Reshaping a minibinder against an RNA methyltransferase

The target, an RNA methyltransferase from Alphaproteobacteria: MAYQEQLADRLRIALDPALPLEERRMFGGLIFLFAGRMLCGTSGEDFMFRVGAARMEEALRQTGARPVQLGDRAPMSGFVWVQGSAVAGDAIDRWLHWCLENQRGLEPAQKRAP

The starting binder, 70 residues long: SKLKKAIIKVFKKAIDDLEEYDPDDPDIEFEFYLGIKRIAETFDLDEEEEETLDFIIDLFYEAKEEKRRQ

In silico complex, binder last:
Amino acid sequence: MAYQEQLADRLRIALDPALPLEERRMFGGLIFLFAGRMLCGTSGEDFMFRVGAARMEEALRQTGARPVQLGDRAPMSGFVWVQGSAVAGDAIDRWLHWCLENQRGLEPAQKRAP
Amino acid sequence: SKLKKAIIKVFKKAIDDLEEYDPDDPDIEFEFYLGIKRIAETFDLDEEEEETLDFIIDLFYEAKEEKRRQ
């Protein structure tokens, strides 16, 4: 399902406009990138938050949160879906804080050496 | 077919990224996941088509593992 503009706007409003963010459409979803690395996004009725491995356990305890997972394979570490309707009011700020905390530990995207 | 074209688009992007970037970059896997999710949501897949999609998922992870060894 394509992303909902309402959910995209909630992310845009909550994110500091001074941050050097890029929005990128991917297969009907909308992903926000910082230094070429995924920060957060939305697809269908869900937010995606890249909270990182350190926050994963705490993130998954939140209402409406679930791991990003293909079938029976292991969950993708550090990525969480959260139902948009489960993120009440300013709860989005806590999620984005976790994302930005994780971002500080990531290296910028780089092409492979030949 | 529209389904075939969608599968090719998702898989080709993922394979190209595995060639170009670190195969352990989780952004590659997540973008592939988004592509697969989009296909499953857009098309009313029958049993054979779902098995084909599962096979494509297996091929992605095999390719990822092969690139990790290089």

The site is a hydrophobic patch formed by target M26, F27, M38, M48, V68, L70, M76, F79 and W81, bordered by positively charged R37, R50, R73 and K111. The binder lays its second helix across the patch, with its first and third helices on the flanks. Nothing here is measured in a lab: both structures and outcomes are computed.

1. The first replacement is E50K, in the binder's third helix, where the glutamate has no lasting contact with the target. With E50K, the binder is predicted to grip the target about the same. The lysine finds no partner either, which probably explains why reversing the charge matters so little. The starting design remains the current lead.

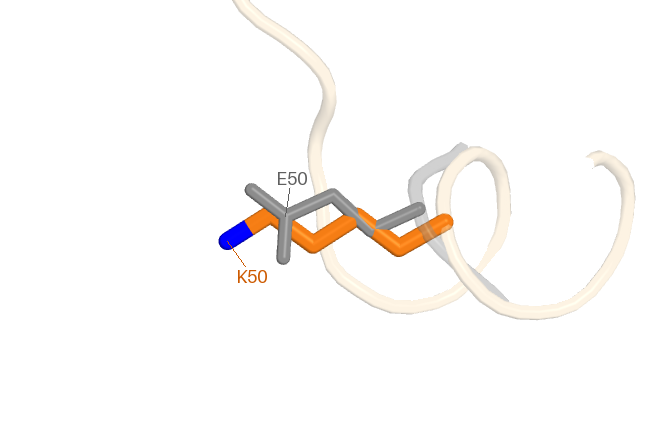
E50K, with the old side chain gray and the new one orange; target residues, blue in the close-ups, are too distant to appear here. Dashes in these pictures mark polar contacts in a single prediction; only those that persist from model to model count as bonds in the text.

2. D27E and E31Y come together in the second helix. Binder D27 forms salt bridges with target R37 and R50, while binder E31 lies against target M26 and F27. The pair likely favors complex formation, as modelled, and both replacements join the current lead. The longer E27 keeps the salt bridges and also rests against target R37, Y31 meets target M26 and M38, and binder K13 now reaches target M26 and F27. A ring may suit the methionines better than a charge does, but neither replacement can claim the gain alone.

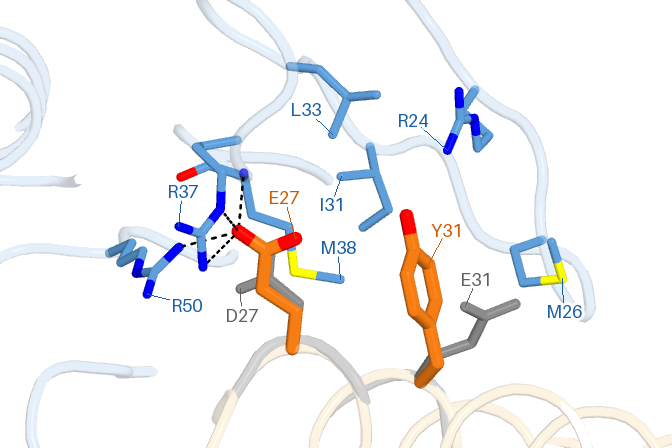
D27E and E31Y beside target R24, M26, R37, M38 and R50.

3. Y33R replaces a second-helix tyrosine that touches target V68, Q69 and L70 and hydrogen-bonds to target W81. I'd call Y33R a predicted winner for binding, and it is carried forward. The arginine runs along target V68, L70 and M76 and hydrogen-bonds to the backbone of target V68 and A74. This loop may accommodate a flexible chain more easily than a broad ring.

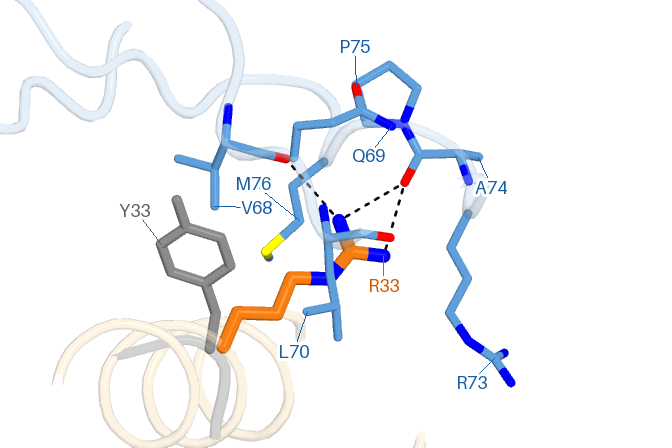
Y33R beside target V68, L70, A74 and M76.

4. F30I alters the middle of the interface, where binder F30 sits among target I31, M38, M48, V68, M76, F79 and W81. With F30I, the binder is expected to grip worse, so the phenylalanine stays. Isoleucine keeps most of those neighbors but loses target I31 and W81, suggesting that it is too short to fill the pocket.

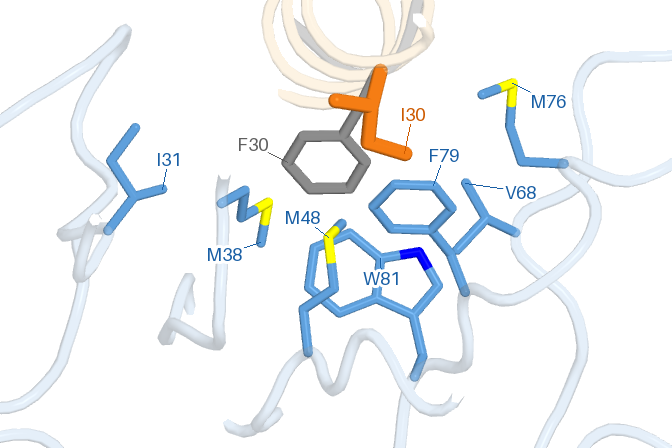
F30I among target I31, M38, M48, F79 and W81.

5. This step pairs E27D with R38Y. Binder E27 bridges to target R37 and R50, and binder R38, farther along the helix, touches target A2 and F27. The pair likely leaves complex formation unaffected in the model, and the current lead stands. Aspartate keeps the salt bridges, while the tyrosine meets target M1, F27 and G28. Either acid seems workable at binder position 27, though the replacements could be offsetting each other.

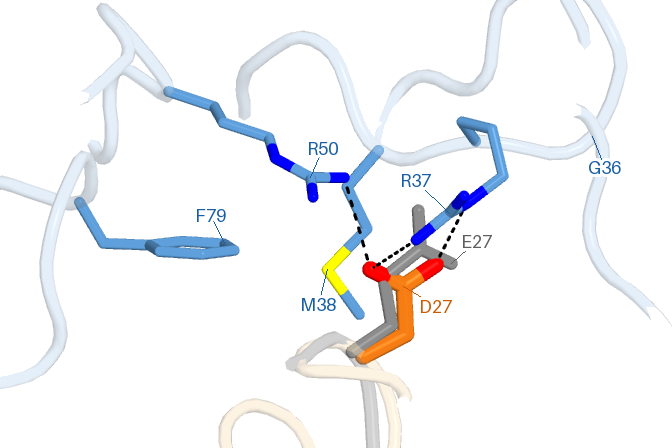
E27D beside target R37, M38 and R50.

6. Next come E29M and Y31G, both in the second helix. Binder E29 leans on target M76, while Y31 touches target M26 and M38 and, in the current lead, hydrogen-bonds to target R24. I'd call the pair a heavy loser for predicted binding, and it is dropped. The binder can no longer be placed reliably, so its new contacts are unknown. Glycine removes the ring and may loosen the helix, but either replacement could be responsible.

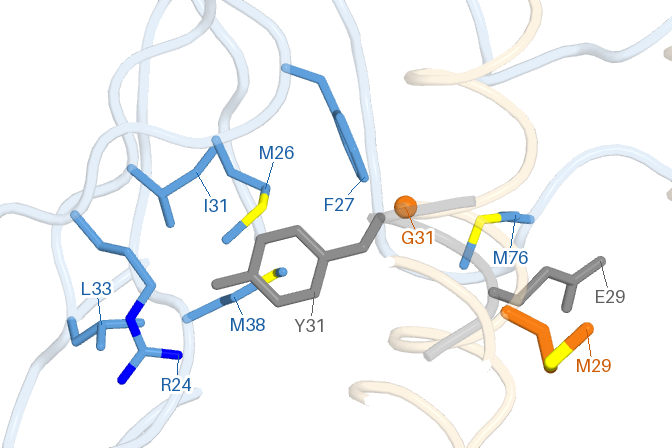
Y31G and E29M laid onto the earlier design's pose, near target R24, M26, M38 and M76.

7. K13W and Y31M change residues that share target M26: first-helix K13 also touches target F27, and Y31 also reaches target R24 and M38. With both, the modelled grip is far worse, and neither is kept. The binder sits differently, with W13 on target F27 and G28 and M31 among target M26, F27, I31, M38 and M48. The bulky tryptophan or the lost hydrogen bond to target R24 might drive the shift.

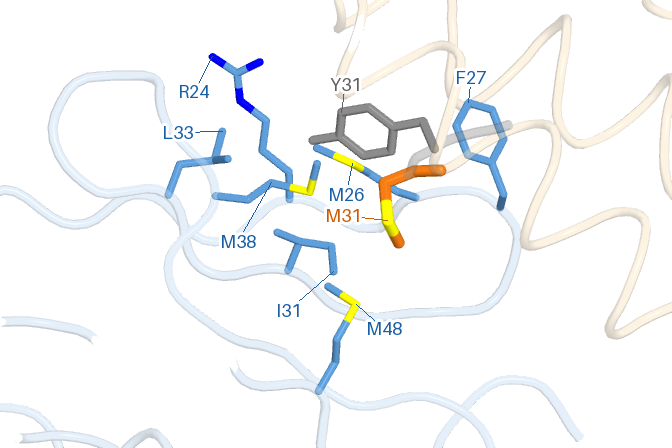
Y31M among target R24, M26, F27, M38 and M48.

8. E29A trims the binder glutamate that rests on target M76. The prediction is that E29A strongly disfavors complex formation, so E29 stays. No trustworthy bound arrangement emerges, just as in step 6, which also removed this glutamate. It appears to matter, although its modest contact doesn't explain why.

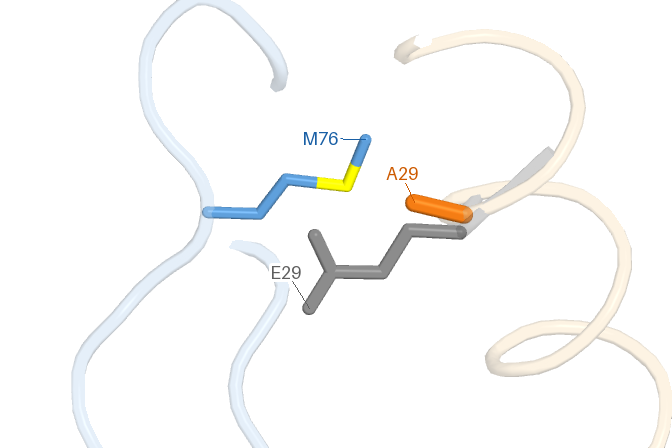
E29A beside target M76.

9. K9A and E19D both fall in the first helix, where K9 lies against target F27 and E19 only grazes target R112. I'd call the pair neutral for predicted binding, and the current lead is unchanged. Alanine scarcely reaches target F27, the aspartate stays marginal, and binder L18 gains a backbone hydrogen bond to target R112. Both replaced side chains seem peripheral.

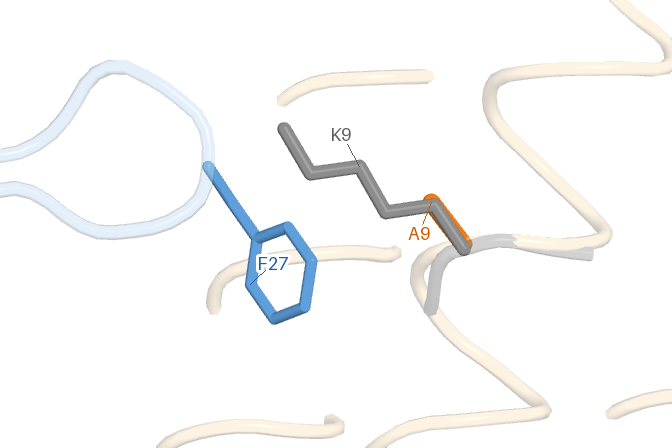
K9A beside target F27.

10. P26Y replaces the proline that opens the second helix and rests on target F79. With P26Y, the computed grip is far worse, and the proline is retained. Tyrosine touches target M76 and F79, but binder D25 loses its salt bridge to target R37, and binder E20 and Y21 pick up target R24. The large ring, or the loss of proline's rigidity, probably disturbs the seating of the preceding loop.

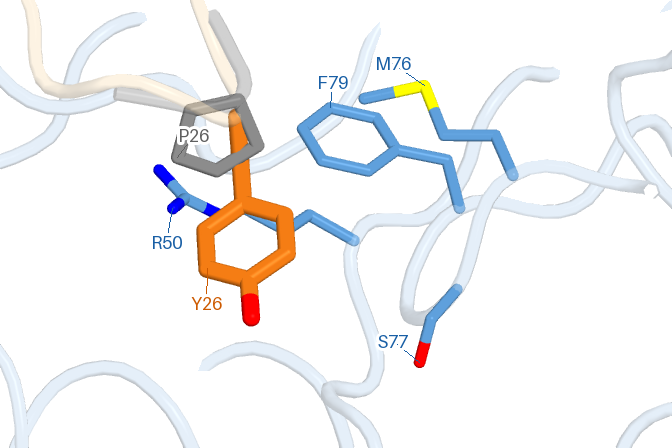
P26Y near target R50, M76, S77 and F79.

11. E19R reverses the charge of the first-helix residue that brushes target R112. As modelled, E19R likely leaves complex formation unaffected, and it is not adopted. The arginine makes equally faint contact, so it presumably has room to avoid the target's like charge.

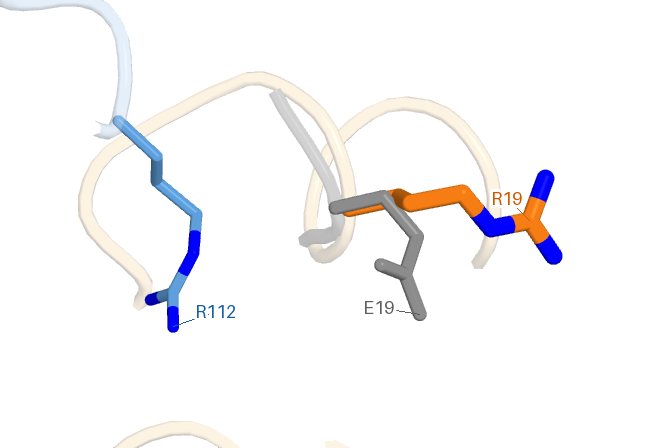
E19R beside target R112.

12. P26Y returns, now with G35N in the same helix. Binder P26 sits on target F79, and G35 just skims target F27. I'd call this pair a big loser for predicted binding, and it is set aside. Y26 again meets target M76 and F79, and N35 settles against target F27, while binder E20 lets go of target K111 and R112. Step 10 suggests that P26Y is enough to cause the drop, leaving the asparagine's role unclear.

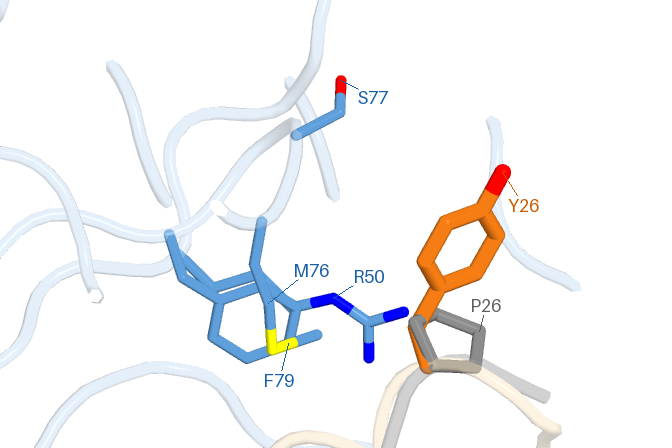
P26Y with target R50, M76, S77 and F79.

13. L34I swaps in an isomer of the second-helix leucine that touches target F27 and W81. With L34I, the binder is predicted to grip far worse, so leucine stays. Isoleucine keeps target F27 but misses W81, and binder E20 loses its backbone hydrogen bond with target R112. Branching closer to the backbone may suit both this gap and the helix poorly.

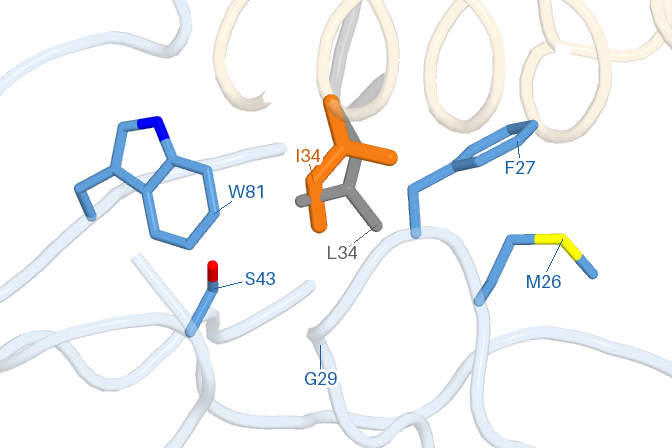
L34I near target M26, F27 and W81.

14. R33L replaces the binder arginine that lines target V68, L70 and M76 and hydrogen-bonds to that loop's backbone. R33L is expected to leave complex formation about as it was, and the current lead keeps R33. Leucine touches the same side chains without the hydrogen bonds. The gain in step 3 may therefore owe more to exchanging the ring for an aliphatic chain than to arginine's polar tip.

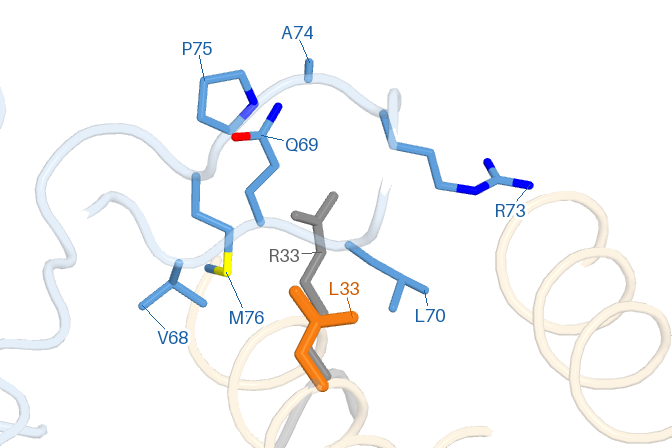
R33L beside target V68, L70, A74 and M76.

15. L18H changes a first-helix leucine that hardly reaches target R112. I'd call L18H a major loser for computed binding, and it is discarded. Histidine makes no stable target contact, and binder E20 loses its hold on target K111 and R112. The effect looks indirect: leucine may support the binder's own fold and so position E20.

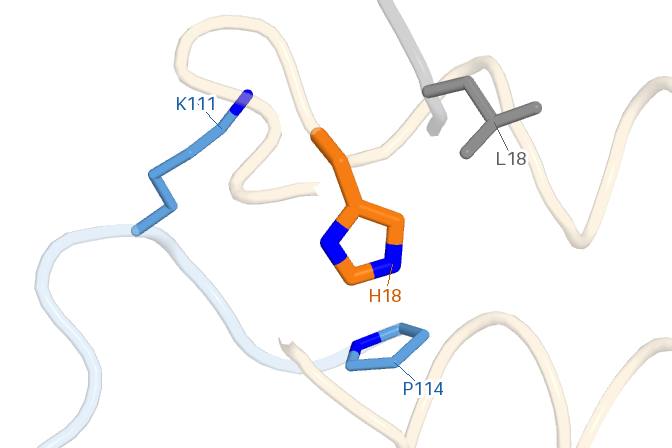
L18H, with the old binder laid onto the new pose, near target K111 and P114.

16. F30D puts an acid in place of the binder ring surrounded by target M38, M48, F79, W81 and their neighbors. With F30D, the predicted grip is far worse, and F30 remains. The binder finds no convincing placement. A short, charged side chain would leave the oily pocket unfilled and be costly to bury, consistent with the milder loss from isoleucine.

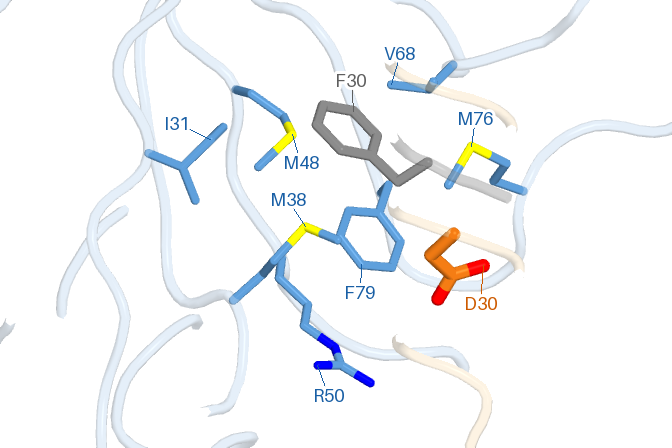
F30D among target M38, M48, R50, V68 and F79.

17. P23I is combined with Y31M. Binder P23, in the loop before the second helix, grazes target R112, while Y31 engages target R24, M26 and M38. The pair is computed to strongly disfavor complex formation and is not kept. Isoleucine has no lasting partner, and methionine touches target M26 and F27 without bonding to R24. Every variant that removes Y31 fares badly, which points to the tyrosine, but each also carries another replacement.

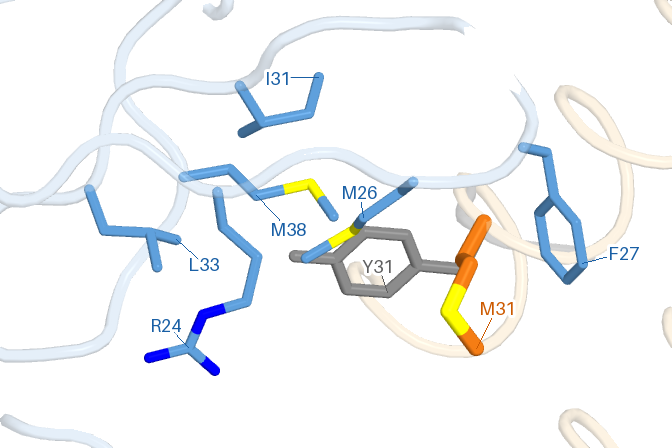
Y31M near target R24, M26, F27 and M38.

The best design overall comes from step 3 and carries D27E, E31Y and Y33R. Its predicted binding is far better than the starting design's, and its interface is modelled with confidence.

Its sequence: SKLKKAIIKVFKKAIDDLEEYDPDDPEIEFYFRLGIKRIAETFDLDEEEEETLDFIIDLFYEAKEEKRRQ

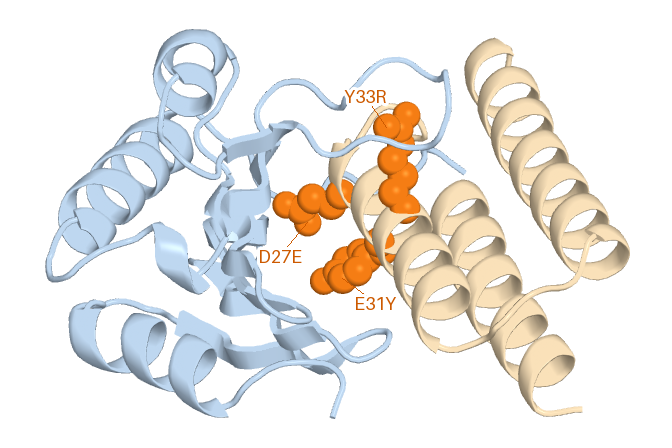
The whole final complex, with the target pale blue, the binder pale orange and the side chains that differ from the start as orange spheres.

So what does this target want? The predictions favor a second helix that fits the hydrophobic patch closely, with phenylalanine at binder position 30 filling the central pocket and leucine at 34 spanning target F27 and W81. Binder position 33 does better with arginine or leucine than with tyrosine. Tyrosine looks suitable at 31, beside target R24 and the methionines, though it is never tested alone. Around the rim, the favored design pairs an acid at 27 with target R37 and R50, binder D25 with target R37, binder E20 with target K111, and binder D58 with target R73.

The predictions also favor keeping binder L18, P26 and E29, despite their limited target contacts, while positions 9, 19 and 50 tolerate the changes tried. In the binder, they argue against a smaller or charged residue at 30, isoleucine at 34, tyrosine at 26, alanine at 29 and histidine at 18.